# Side-chain swaps in a minibinder against a Muribaculum DUF86 domain-containing protein

Target sequence: MREAIRDRERLLHIDEAIERLLDGSKSRIDEIREGSLEYYGIVKLLEIIGEAVYKLTSDFRDSHAETPWRQIERMRHVLVHGYYTVRYDFIKEVIETDIPILKSQIQKYLSEFD

Starting binder: SELEEFQKAIEAYEDASWDVLEEAMEEVEEAEEEGEEEEGLSEEELSKLFIAIFKEQRALRQEYVALKEAENQ

In silico complex, binder last:
Amino acid sequence: MREAIRDRERLLHIDEAIERLLDGSKSRIDEIREGSLEYYGIVKLLEIIGEAVYKLTSDFRDSHAETPWRQIERMRHVLVHGYYTVRYDFIKEVIETDIPILKSQIQKYLSEFD
Amino acid sequence: SELEEFQKAIEAYEDASWDVLEEAMEEVEEAEEEGEEEEGLSEEELSKLFIAIFKEQRALRQEYVALKEAENQ
Repeated sequence: MREAIRDRERLLHIDEAIERLLDGSKSRIDEIREGSLEYYGIVKLLEIIGEAVYKLTSDFRDSHAETPWRQIERMRHVLVHGYYTVRYDFIKEVIETDIPILKSQIQKYLSEFD
Repeated sequence: SELEEFQKAIEAYEDASWDVLEEAMEEVEEAEEEGEEEEGLSEEELSKLFIAIFKEQRALRQEYVALKEAENQ
């Protein structure tokens, strides 16, 4: 399988995970509490995003450096080892501020494959 | 180029910053496993460190984007 096809598939994975994250939290973001099923779902979706980012080729990431790929990947490592270290207030800020920017970037990159 | 050098510097700084946090988390985890008195950063201090690292890197990426846009002028 060509590397470009794999990068496109990873971007689609990221886009789907972002859509689930935004849809699942947008109407209830203020009601989600640490330790709830919804909270763990948010953490899991962030982990899925980070894993897909890790699997992108270095050539792709180096040519699209406005996206903070290393930050996203390294954040996944923290969430896997100690999600209790990250307060929900900050997770909410990330979802409201950083995730929409990432979504826009991912959709722009996906358009480059067509 | 200047943009490529800035990108590399940001990535190196990101790796160094996350290494500090992960080492601090590992130090706390190891102390707890051995039943020793708490050493290293508290849970609150780790959370503050995580947030500080994240926000600093957000700002660096904003500067990268600004530099990239300036080069297109």

All structures and effects on binding described here are computed, and none has been tested by experiment.

## W18K/F50L

This double swap makes the binder far less likely to bind, by the model. In the starting design, W18 on the first helix lies against the target's R74, M75 and V78, while F50 on the second meets M75, V78, V86 and F90. The mutant cannot be placed reliably on the target. Trading both rings for a charged chain and a smaller aliphatic one probably leaves this largely hydrophobic patch poorly covered, though neither swap can be blamed alone.

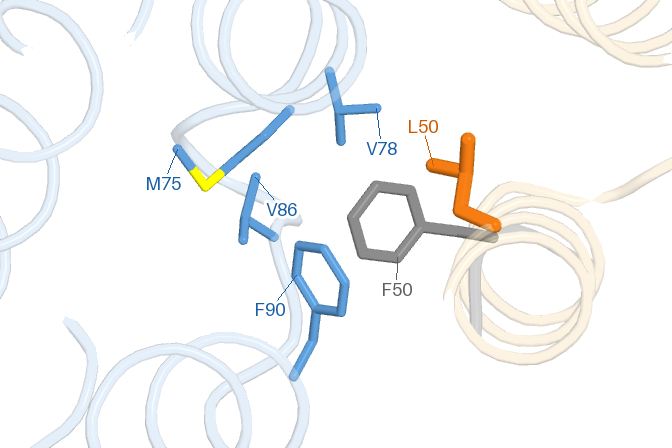
F50L beside target M75, V78, V86 and F90, with the old side chain in gray, the new one in orange and target residues in blue. The close-ups each come from a single predicted structure, whose polar contacts are dashed; only those that persist from model to model count as bonds in the text.

## Y64R

Y64R is predicted to be harmful. The tyrosine, late in the second helix, rests on target loop residues A65 and E66, whereas arginine finds no stable partner despite the nearby acid. Other contacts shift too, with binder Q7 leaving target A65. A flat ring seems to suit this loop better than a flexible, charged chain.

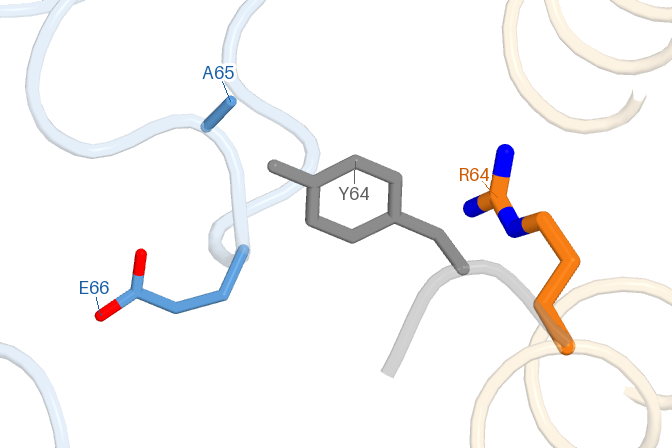
Y64R with target A65 and E66.

## F50M/Y64F

Together these swaps leave the modeled likelihood of binding about unchanged. Binder M50 retains target V86 and F90 but gives up M75 and V78, and F64 retains A65 but not E66. Keeping both positions hydrophobic may explain the tolerance. With no clear gain, the starting design remains the running best.

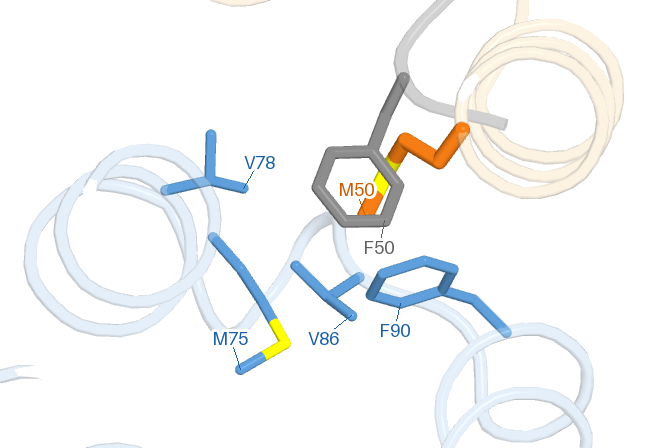
F50M with target M75, V78, V86 and F90.

## R58T

The model rates R58T as much less likely to bind. From the second helix, R58 forms salt bridges with target E93 and D98. Threonine is short and uncharged, so it presumably cannot serve these acids, and the mutant has no dependable binding mode.

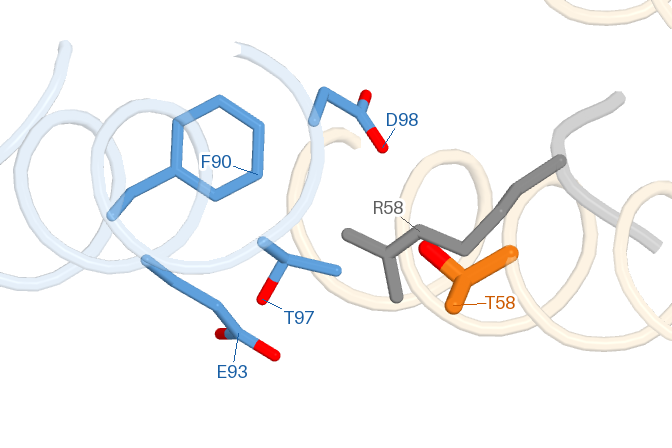
R58T with target F90, E93, T97 and D98.

## D15S/R61V

Combining D15S with R61V is predicted to be very harmful. Binder D15 pairs with target R70 and R74, while R61 hydrogen-bonds to the backbone of target A65 and leans on P68. Serine lacks the charge and valine lacks a side-chain donor. Either loss, or both, could explain why the model no longer settles on a complex.

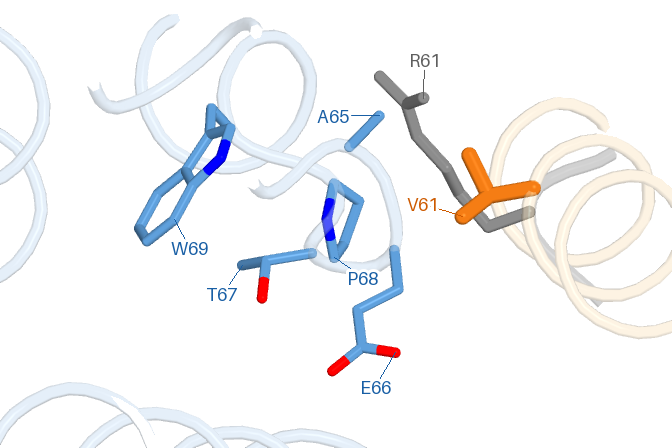
R61V with target A65, E66, T67, P68 and W69.

## R58G

With glycine at position 58, the binder is far less likely to bind, by the model. The side chain that bridged target E93 and D98 is gone, and the placement becomes uncertain. Glycine may also loosen the helix, but the similar result with threonine points to the missing arginine as the common cause.

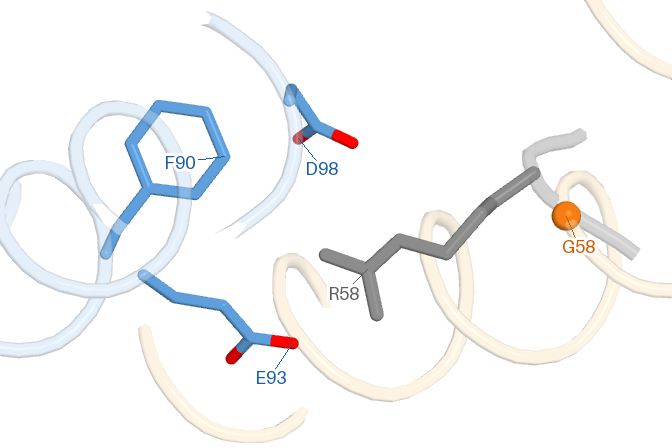
R58G with target F90, E93 and D98.

## E43P/F50M

This pair is predicted to be helpful and becomes the running best. Binder E43 lay against target Y84, whereas P43 only grazes T85 and R87. M50 sits on target V78 and F90, a narrower footprint than that of the phenylalanine. Elsewhere, binder E14 and W18 gain contact with target Q71, and S47 trades its hydrogen bond to the T85 backbone for one to D89.

Proline is often well accommodated near the start of a helix, as here, and flexible methionine may let the surfaces settle differently. Neither swap is tested alone, so the gain belongs to the pair.

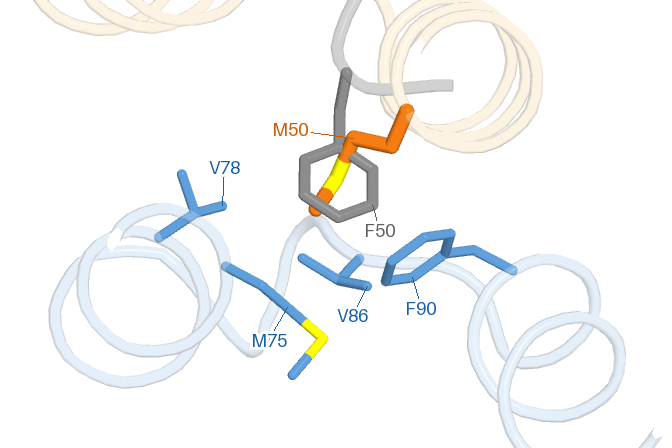
F50M with target M75, V78, V86 and F90.

## W18F

Phenylalanine at position 18 leaves the binder less likely to bind in the model. It touches the same target residues as tryptophan, Q71, R74, M75 and V78, but loses the hydrogen bond to Q71. The indole's NH group and broader face probably both contribute.

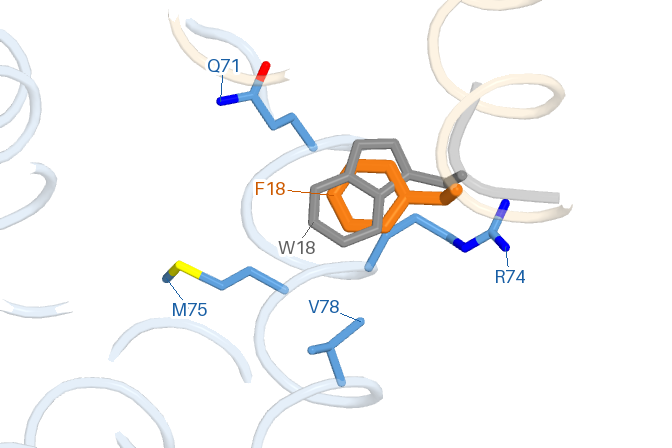
W18F with target Q71, R74, M75 and V78.

## E22L/Y64L

The predicted harm from these leucines is large. Binder E22 forms a salt bridge with target R74, hydrogen-bonds to H77 and touches V78, while Y64 covers A65 and E66. Leucine offers neither the acid's polar bonds nor the ring's flat surface. The model finds no convincing arrangement for this mutant, and the two effects cannot be separated.

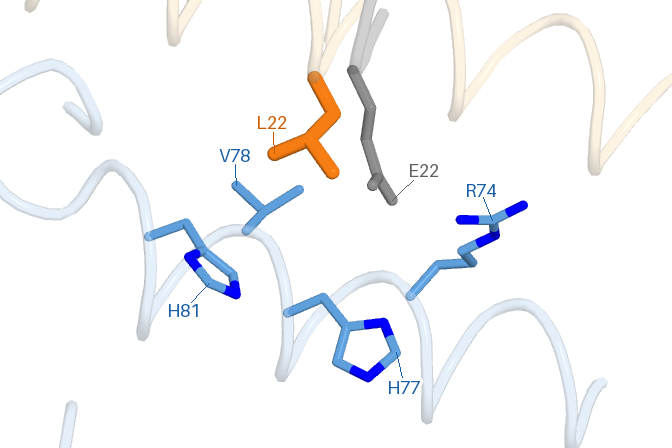
E22L with target R74, H77, V78 and H81.

## M25Q/V65I

M25Q/V65I is predicted to be harmless, but offers no clear benefit and is not kept. On the first helix, Q25 replaces methionine's nonpolar contact with target V78 by hydrogen bonds to the V78 backbone and to T85. Binder I65 meets target E66 more fully than valine did, and E44 gains a salt bridge to target R87. Gains and losses may roughly cancel.

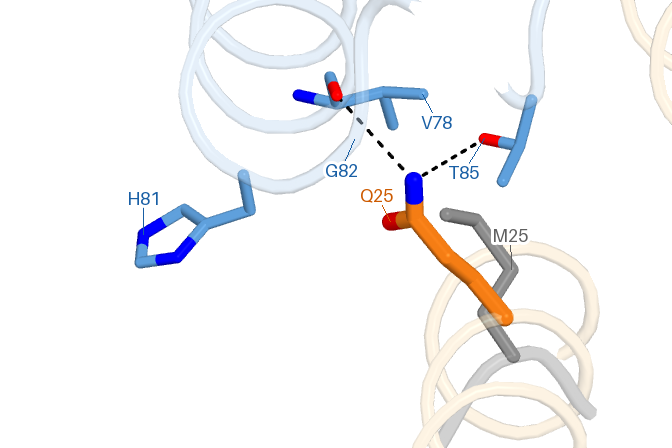
M25Q with target V78, H81, G82 and T85.

## K68I

By the model, K68I makes binding far less likely. Near the binder's C-terminus, the lysine forms a salt bridge with target E66, and isoleucine makes no lasting contact in its place. The result suggests that charge pairing matters even at this edge of the interface.

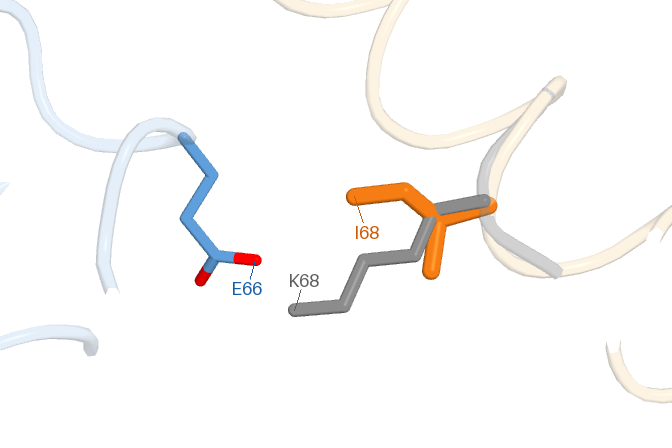
K68I with target E66.

## Q7L

A leucine at position 7, early in the first helix, is predicted to be harmful. Both glutamine and leucine touch target A65, so the contacts do not explain the decline.

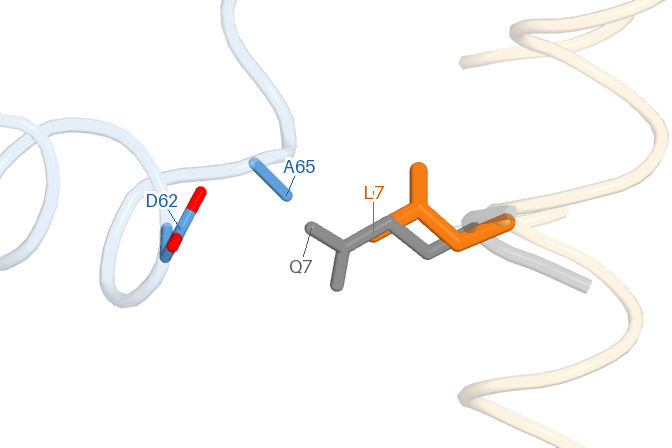
Q7L with target D62 and A65.

## S47E

The S47E mutant is about as likely to bind as the running best, by the model, and is not carried forward. Serine, on the second helix, touches target R87 and hydrogen-bonds to D89. Glutamate reaches R87, D89 and F90 and bonds to the backbone of the latter two, but also brings its negative charge close to D89. That repulsion may offset the added contact.

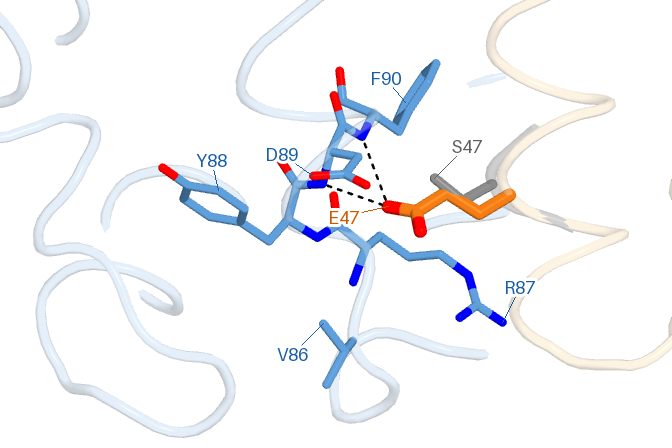
S47E with target V86, R87, Y88, D89 and F90.

## D15P/D19Y

These swaps are predicted to be severely harmful. Binder D15 forms salt bridges with target R70 and R74, and D19 also pairs with R74. The mutant removes both charges and puts a proline in the middle of the first helix, where it could break the backbone hydrogen bonding. No credible complex emerges, which may reflect lost charge, a distorted helix or both.

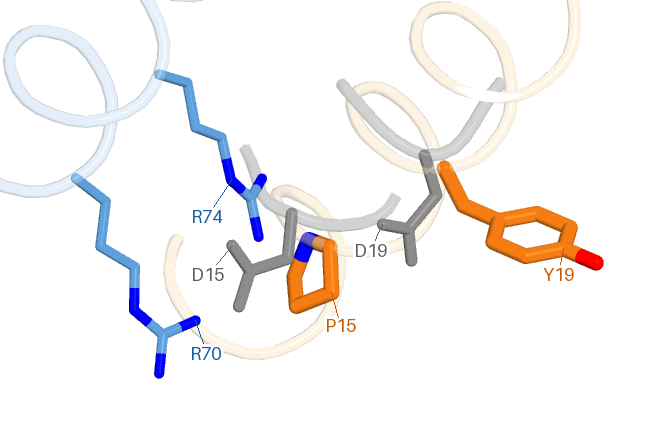
D15P/D19Y with target R70 and R74.

## I51E

I51E yields a binder that the model considers less likely to bind. Isoleucine spans target D89, F90 and E93 from the second helix, whereas glutamate keeps only F90, and binder S47 loses its hydrogen bond to D89. An acid is probably a poor fit beside an aromatic ring flanked by other acids.

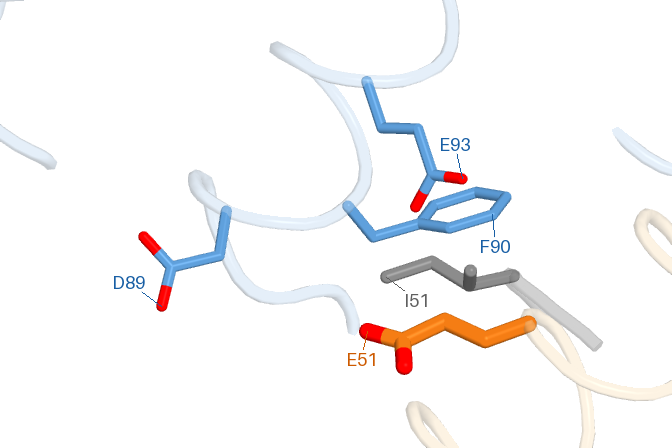
I51E with target D89, F90 and E93.

## E44D

Shortening E44 to aspartate makes the binder more likely to bind, by the model, and this mutant becomes the running best. The glutamate only brushes target R87, while aspartate forms a salt bridge with it. Binder L46 also gains target V78 and M50 gains M75, although S47 loses its bond to D89. The shorter acid may hold the arginine at a distance that seats this end of the second helix more snugly.

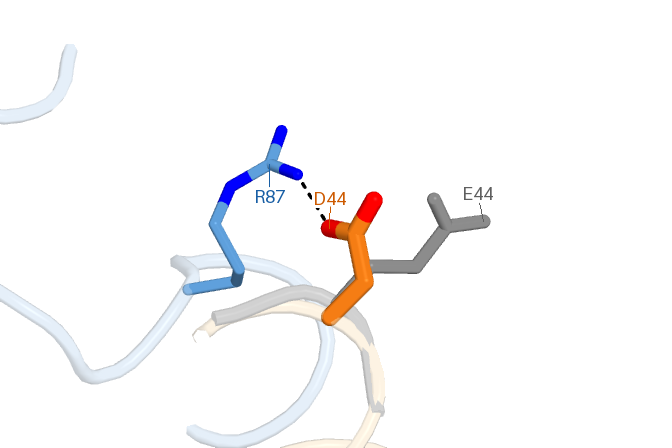
E44D with target R87.

## M25Q

On its own, in the design carrying D44, M25Q is predicted to be harmful. Glutamine still touches target V78 and adds a hydrogen bond to its backbone, and binder L21 also reaches V78. The added bond may not repay the cost of partly burying a polar amide. The earlier neutral result included V65I and preceded E44D, and either difference could account for the contrast.

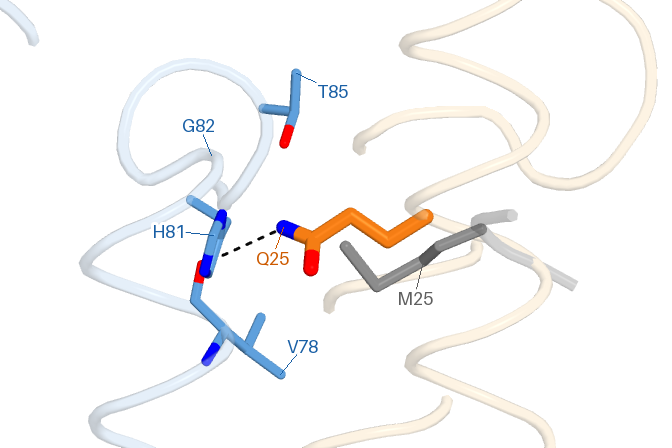
M25Q with target V78, H81, G82 and T85.

## The resulting design

The best design overall carries E43P/E44D/F50M. By the model, it is far more likely to bind than the starting binder, and its interface is predicted with confidence.

Final binder: SELEEFQKAIEAYEDASWDVLEEAMEEVEEAEEEGEEEEGLSPDELSKLMIAIFKEQRALRQEYVALKEAENQ

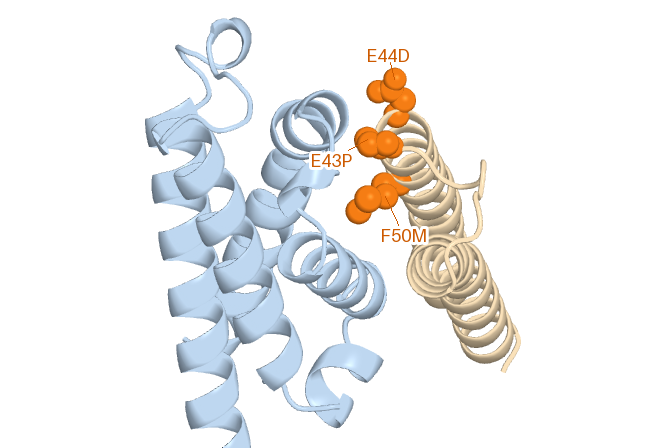
The whole final complex, with the target in pale blue, the binder in pale orange and the side chains that differ from the start as orange spheres.

## What this target wants from a binder

The predictions favor a hydrophobic center over target M75, V78, F90 and V94, supplied by binder W18, M25, L46, M50, I51 and F54. Tryptophan is preferred to phenylalanine at 18, where it also hydrogen-bonds to target Q71, and nonpolar side chains are the safer choice at 25 and 51. Methionine serves at 50, with proline at 43, in the best design.

Around that center, the predictions favor complementary charges. Single swaps support binder R58 opposite target E93 and D98, and a short acid at 44 opposite R87. They also support K68, although its salt bridge to target E66 is not evident in the final model. Binder D15, D19 and E22 face the target's R70 and R74 region, and R61 bonds to the A65 backbone. These appear worth keeping, but were altered only in double mutants. Against the target's A65 and E66, the model prefers a ring to arginine at binder position 64, and glutamine to leucine at 7.

The changes to avoid, on these predictions, are stripping charged side chains from their partners, putting charge into the hydrophobic center and placing proline mid-helix. An extra hydrogen bond does not by itself make a design more likely to bind in the model.